Antibody replacements against a YdhG-like protein

The starting design is an antibody Fv whose heavy chain (HC) and light chain (LC) loops sit against a helix and nearby loops of a YdhG-like domain-containing protein from Micrococcales. All structures and binding outcomes here are computed, not measured.

Target: MTNRSAEVDAFMAALDHPRAALVQQIRLAILTAEPKVTERIKWNAPSFCRDGVDRVTFNLRPADRVHLIFHRGSTARQDPAPFHFEDSTGLLVKITEERGQVTFFDADAVRAGKASLLALVHAWIRA

Starting design: VH: EVQLVQSGAEVKKPGESLKISCKGSGYTFIRRFVGWVRQMPGKGLEWMGMINPAISKTYYSEKFKVQVTISADKSISTAYLQWSSLKASDTAMYYCARAKKEGFSPLAYWGQGTLVTVSS VL: DIVMTQTPLSLSVTPGQPASISCRSSQSVEYDEGKYALHWYLQKPGQSPQLLIYEASKRASGVPDRFSGSGSGTDFTLKISRVEAEDVGVYYCMQSLEETLTFGQGTKVEIK

Backbone model:
Amino acid sequence: MTNRSAEVDAFMAALDHPRAALVQQIRLAILTAEPKVTERIKWNAPSFCRDGVDRVTFNLRPADRVHLIFHRGSTARQDPAPFHFEDSTGLLVKITEERGQVTFFDADAVRAGKASLLALVHAWIRA
Amino acid sequence: EVQLVQSGAEVKKPGESLKISCKGSGYTFIRRFVGWVRQMPGKGLEWMGMINPAISKTYYSEKFKVQVTISADKSISTAYLQWSSLKASDTAMYYCARAKKEGFSPLAYWGQGTLVTVSS
Amino acid sequence: DIVMTQTPLSLSVTPGQPASISCRSSQSVEYDEGKYALHWYLQKPGQSPQLLIYEASKRASGVPDRFSGSGSGTDFTLKISRVEAEDVGVYYCMQSLEETLTFGQGTKVEIK
Repeated sequence: MTNRSAEVDAFMAALDHPRAALVQQIRLAILTAEPKVTERIKWNAPSFCRDGVDRVTFNLRPADRVHLIFHRGSTARQDPAPFHFEDSTGLLVKITEERGQVTFFDADAVRAGKASLLALVHAWIRA
Repeated sequence: EVQLVQSGAEVKKPGESLKISCKGSGYTFIRRFVGWVRQMPGKGLEWMGMINPAISKTYYSEKFKVQVTISADKSISTAYLQWSSLKASDTAMYYCARAKKEGFSPLAYWGQGTLVTVSS
Repeated sequence: DIVMTQTPLSLSVTPGQPASISCRSSQSVEYDEGKYALHWYLQKPGQSPQLLIYEASKRASGVPDRFSGSGSGTDFTLKISRVEAEDVGVYYCMQSLEETLTFGQGTKVEIK
């Protein structure tokens, strides 16, 4: 797996989060499904980048869930084009037109939703 | 038993470098952030920054970002605070403190402090 | 930057009487529904700071129940129901909402 980062591996090995195992499972699933995605630590969490821009980032502050933020990076765009995204999976809860979230509370939810999550990630990072 | 033991008091002159230490024990060092807090004589507490020792990632208060370097050596469970060129205004008590839980949680365990005196 | 403002800055209390210290943040410190990144510390004379209250209302291990915290959003209060001589020192509120931590100015508590 050539897109796996030693920095993120070290972060995950030290992670003391009640859902750490599920976070790792989802992290590895995303990296496997998307070979051109890179990863780094941003906002004190694993973050997935496409073309040098963070697009999907875990939010580890809540201890009772696996929480992912779908976004278009933090850098202000000088001439932003309109952004439209339709979620065919039903997982994405929209925050703004350019930001959304996905939540899994336990292992059963991850198992049931993982295929949809990967489809969502695939569509999102290409939009 | 969680303990943070800091290096001893320092008397320095302006322009000298200094590196003070904070050795953690009684917990898994890489699983908790360690922060540094300054207290100038007669003044309140000022957070200087923190480090995630697992990946050597540091977070600084804007005030201290270019004034000090925070680092850690995880092989000996030790965090450091370092100046390349001390000023008289760096005279203060410096505390290290460990976060209660993972990440940016409250500072729950405190070292005994290291008094740094910088004078001509 | 989230600024933490304490009132009063100094408090002189008769032993056995209650004391109350206020802390106001420049913006909400709520990080989840009903959960606040707001904490209280005591620094006794000549000692390192110690955590008293975390997440607005939770007492740290070994802290007597005469200490209580309350509040929400931007306004928080530390109460001591019956001040004892050993409670003398400087009390600080602190926020840990994001990647920076900020202390209040401190409230010095003395016994009359």

Numbering is sequential along each chain, and residues without an HC or LC label belong to the target. HC I55 lies across E7, A10, F11 and I41, while HC I30 rests on A14. HC R31 and R32 meet D16, and HC F33 and F104 touch N44. LC Y31 leans on R61, and LC D32 pairs with R65. Each variant is made from the best design so far, called the parent.

1. What does HC E102M do to a position that hydrogen-bonds to the D16 backbone and touches H17? Prediction: The replacement is expected to help, and it joins the parent. Methionine trades those contacts for packing against L15. It probably suits that nonpolar neighbour, and it removes a negative charge near acidic D16.

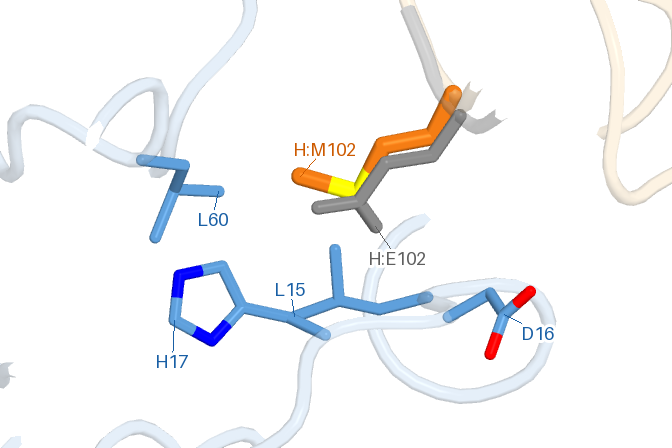
HC E102M, with the old side chain gray, the new one orange, and target residues L15, D16, H17 and L60 blue. Here and below, any dashes link polar atoms that lie close in one sampled model; the text counts only contacts that most of the models share.

2. HC F104 rests on N44, and its backbone hydrogen-bonds to R61. How does HC F104M fare? Prediction: The modelled interaction gets much weaker. No reliable binding pose emerges, though one possibility is that the loop needs the rigid ring to hold its shape.

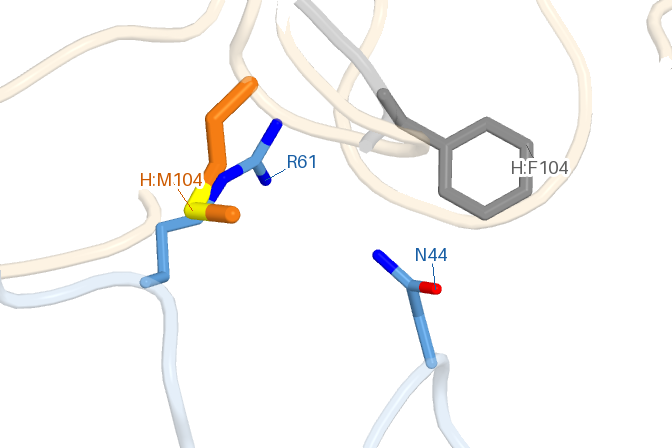
HC F104M laid onto the parent's pose, with target N44 and R61.

3. HC N52 only grazes F11 and N44. What happens with HC N52R? Prediction: This variant is expected to be a far weaker binder. Its placement on the target is uncertain; a long, charged arginine may not fit where asparagine does.

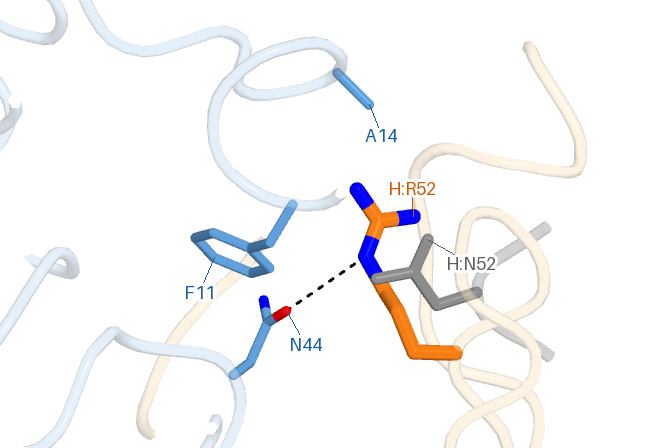
HC N52R with target F11, A14 and N44.

4. In the parent, HC R31 touches A14 and forms a salt bridge with D16. What about HC R31M? Prediction: It is expected to hurt badly. The complex cannot be modelled with confidence. Methionine keeps much of the length but has no charge, so losing the pairing with D16 is a likely cause.

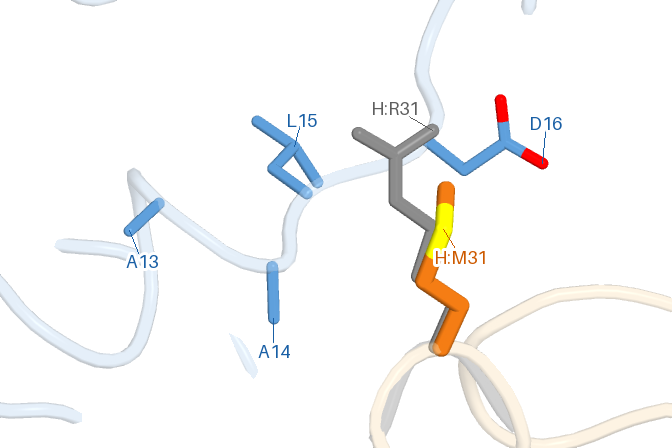
HC R31M overlaid on the parent's pose, with target A13, A14, L15 and D16.

5. How does LC Y31R compare with the tyrosine lying against R61? Prediction: A much weaker binder is expected. No dependable pose is found, plausibly because a ring that suits the target's arginine gives way to a charge that repels it.

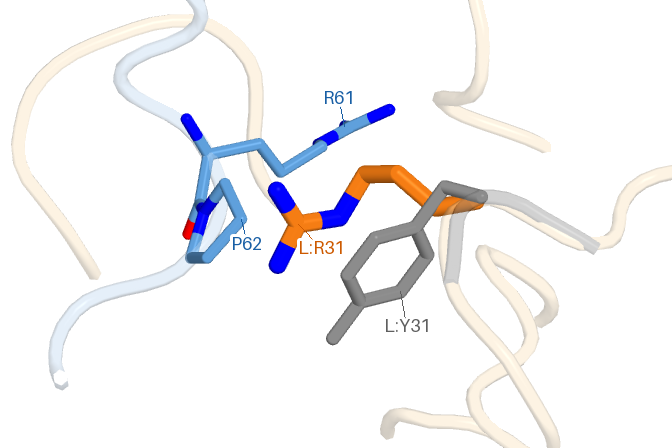
LC Y31R placed on the parent's pose, with target R61 and P62.

6. HC A54 lightly brushes A10 and A14 on the helix. What comes of HC A54L? Prediction: The modelled interaction becomes far weaker. The variant has no clear placement, and leucine may simply be too bulky this close to the helix.

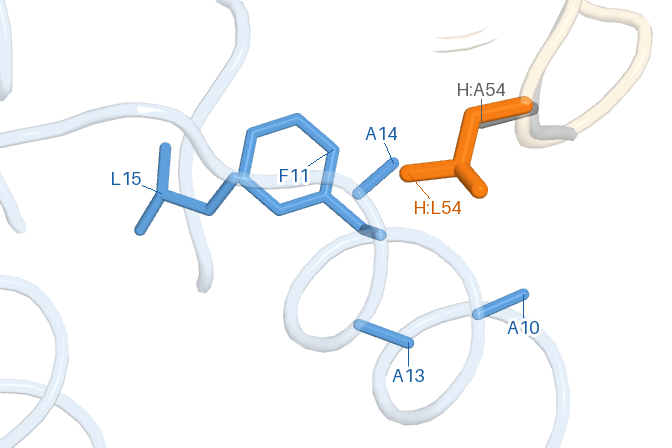
HC A54L laid onto the parent's pose, with target A10, F11, A13, A14 and L15.

7. LC A37 sits just within reach of R61. What does LC A37D change? Prediction: The modelled interaction gets stronger, and this variant becomes the parent. Aspartate forms a salt bridge with R61, the likely source of the gain. The LC S96 backbone loses its hydrogen bond to R61, while HC R31 gains bonds to the backbone of A14 and L15.

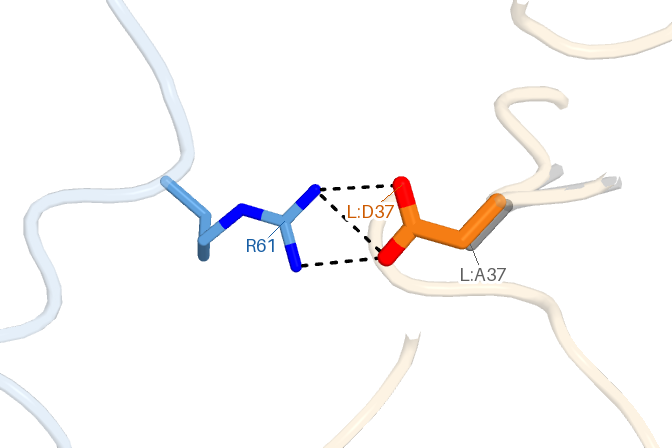
LC A37D with target R61.

8. HC F33 now makes only light contact with N44. How does HC F33L do? Prediction: It is expected to hurt greatly. Leucine packs against N44, HC N52 and Y59 hydrogen-bond to it, and HC K57 reaches I41. However, HC R31 loses its hold on A14 and L15, suggesting a shift that costs more than the new contacts return.

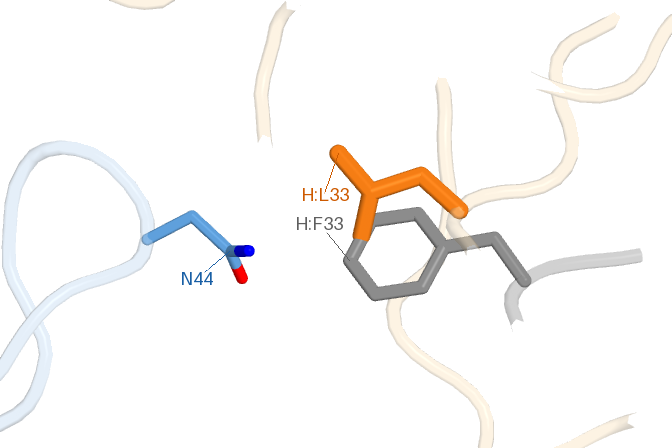
HC F33L with target N44.

9. What is the effect of LC L97D, where leucine now scarcely meets R61? Prediction: The modelled interaction is about the same, so the parent stays. The aspartate finds no lasting partner, LC D32 sits near the like-charged D64, and HC F104 stops packing against N44. This side chain seems to matter little.

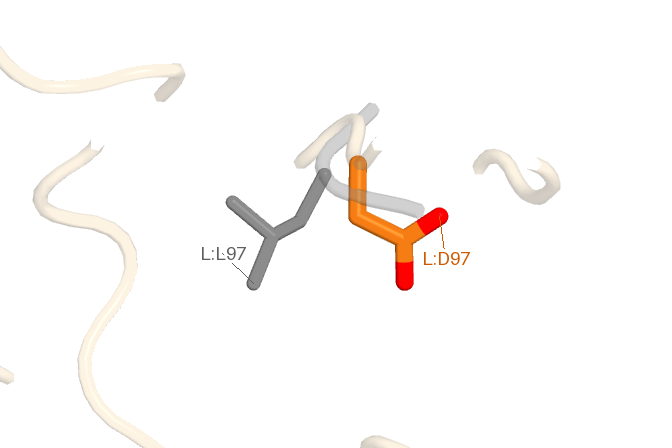
LC L97D, with no target residue close enough to draw.

10. LC D32 forms a salt bridge with R65. What follows from LC D32I? Prediction: The variant is expected to be a much weaker binder. Its pose is unreliable, and the probable cost is leaving R65 without its acidic partner.

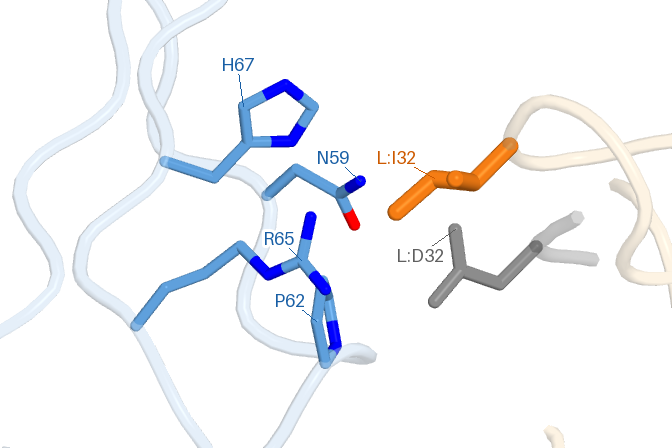
LC D32I with target N59, P62, R65 and H67.

11. What if LC Y31S puts a small polar group in place of the ring against R61? Prediction: This is expected to hurt severely. Serine hardly reaches R61. Elsewhere, HC R31 exchanges its A14 and L15 contacts for a D16 salt bridge, HC M102 meets L60, and LC E33 meets P62. Together with the arginine result, this suggests that R61 favors tyrosine's broad face.

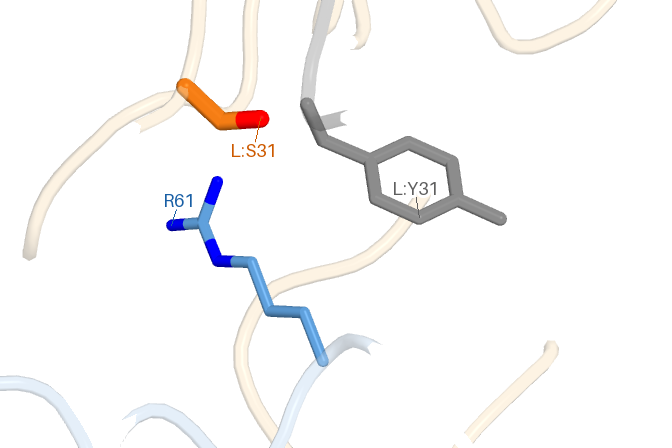
LC Y31S with target R61.

12. HC P106 has no consistent contact with the target. What does HC P106A do? Prediction: A stronger binder is expected, and the replacement is carried forward. Alanine makes no steady contact either, but HC R31 gains a salt bridge with D16 and the HC M102 backbone hydrogen-bonds to N44, as HC F104 eases off N44. Removing proline's constraint may let the loop settle differently.

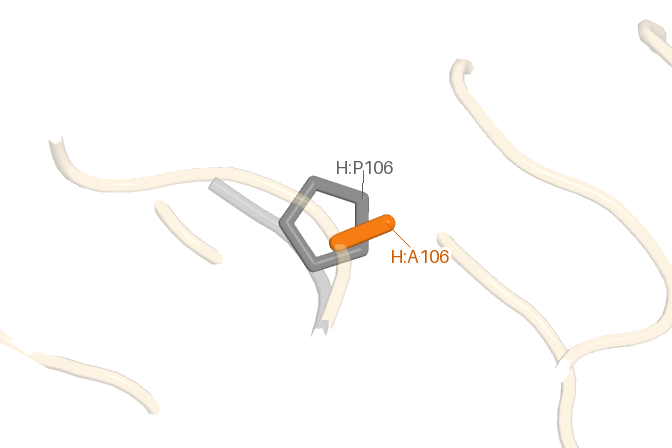
HC P106A, with no target residue near enough to show.

13. With HC F104 now only skimming N44 and R61, how does HC F104Q fare? Prediction: The modelled interaction gets far weaker. Glutamine skims the same residues, but HC R31 loses its L15 hydrogen bond and D16 salt bridge, and HC M102 loses its bond to N44. As with methionine here, the missing ring may have supported the surrounding loops.

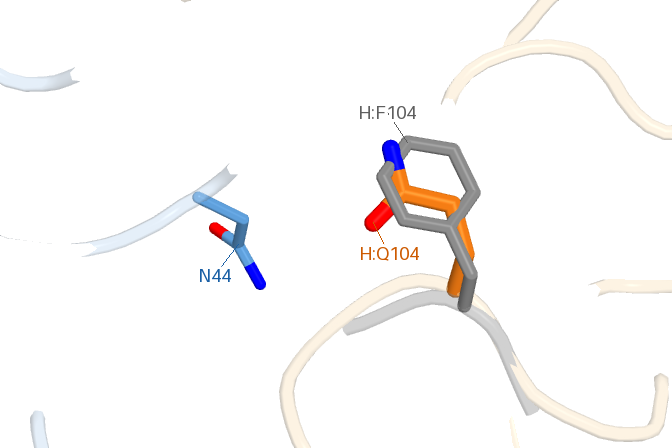
HC F104Q with target N44.

14. HC Y59 makes glancing contact with N44. What results from HC Y59D? Prediction: The replacement is expected to hurt a great deal. Aspartate has no stable contact with the target, and HC F104 packs against N44 again. These small contact changes do not explain so large a loss.

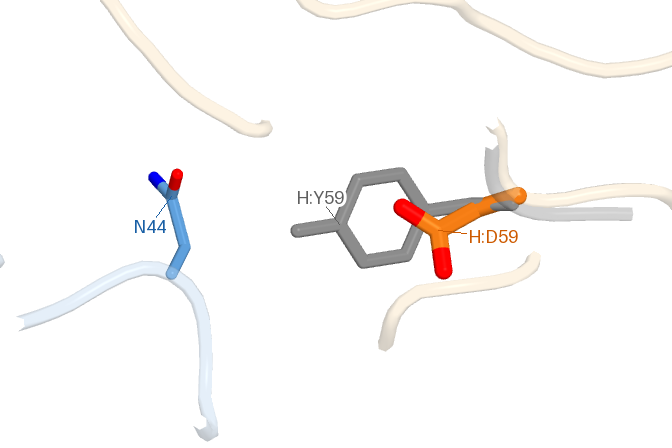
HC Y59D with target N44.

15. What happens when HC I30V shortens the side chain resting on A14? Prediction: Expected binding is essentially unchanged, and the parent keeps isoleucine. Valine only brushes A14, so the extra carbon appears to contribute little.

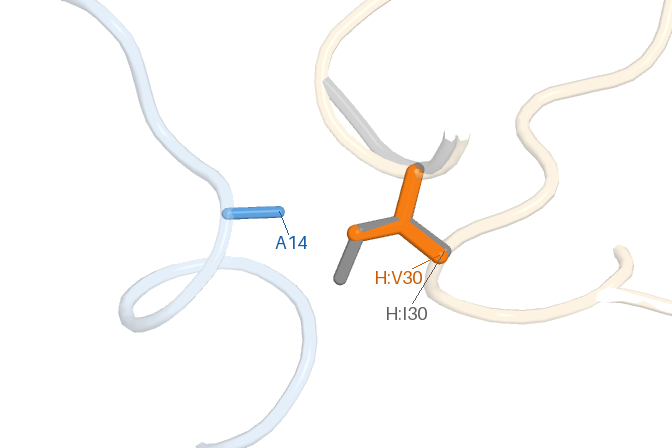
HC I30V with target A14.

16. HC F33 packs against N44 in the current parent. How does HC F33Q compare? Prediction: It is expected to be a far weaker binder. Glutamine hydrogen-bonds to N44, and LC E99 to the W43 backbone. Yet HC R31 loses its L15 bond and D16 salt bridge, and HC M102 its N44 bond. As with leucine, a local gain accompanies losses elsewhere, suggesting that the ring helps position its neighbours.

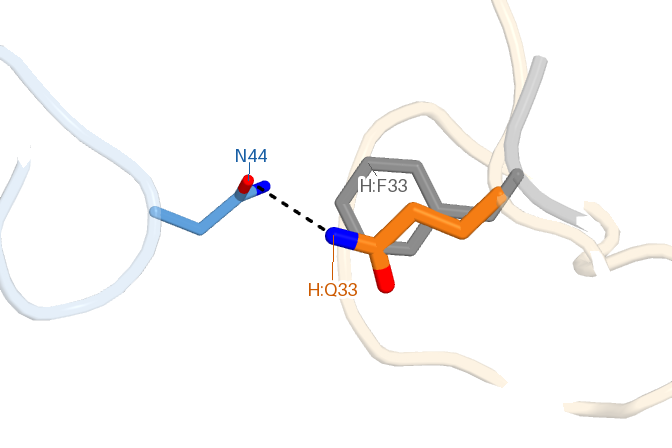
HC F33Q with target N44.

17. HC R31 hydrogen-bonds to the backbone of A14 and L15, lies against A14 and D16, and pairs with the charge of D16. What does HC R31Y do? Prediction: The modelled interaction gets much weaker. Tyrosine keeps only the A14 packing. HC I30 leaves A14 and HC M102 leaves F11 and A14, although HC K57 reaches I41 and LC E99 bonds to the W43 backbone. Like methionine, tyrosine probably cannot stand in for arginine's charge and multiple hydrogen-bond donors.

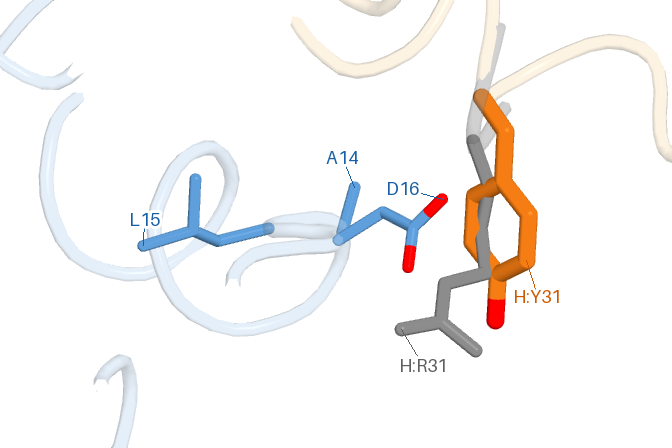
HC R31Y with target A14, L15 and D16.

The best design overall combines HC E102M/P106A with LC A37D. It is expected to be a far stronger binder than the start, and its interface is modelled with confidence.

Final design: VH: EVQLVQSGAEVKKPGESLKISCKGSGYTFIRRFVGWVRQMPGKGLEWMGMINPAISKTYYSEKFKVQVTISADKSISTAYLQWSSLKASDTAMYYCARAKKMGFSALAYWGQGTLVTVSS VL: DIVMTQTPLSLSVTPGQPASISCRSSQSVEYDEGKYDLHWYLQKPGQSPQLLIYEASKRASGVPDRFSGSGSGTDFTLKISRVEAEDVGVYYCMQSLEETLTFGQGTKVEIK

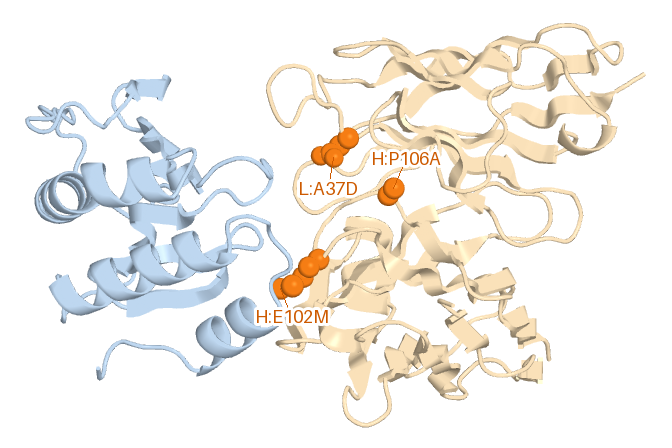
The final complex, with the target pale blue, the binder pale orange, and side chains that differ from the start as orange spheres.

For this target, the predictions favor matched charges at two sites: arginines at HC 31 and 32 facing D16, and aspartates at LC 37 and 32 facing R61 and R65. Along the helix they favor nonpolar packing, with methionine at HC 102 covering F11, A14 and L15. HC I55 also packs here, though like HC R32 it is never varied.

The predictions also favor keeping the aromatic rings at LC 31 and HC 33, 59 and 104, even where direct contact is light, and alanine over proline at HC 106. HC 30 tolerates valine, and LC 97 tolerates aspartate. The changes to avoid, as modelled, are added bulk at HC 52 or 54, a positive charge at LC 31, removing the charge at HC 31 or LC 32, and giving up a ring for one local hydrogen bond.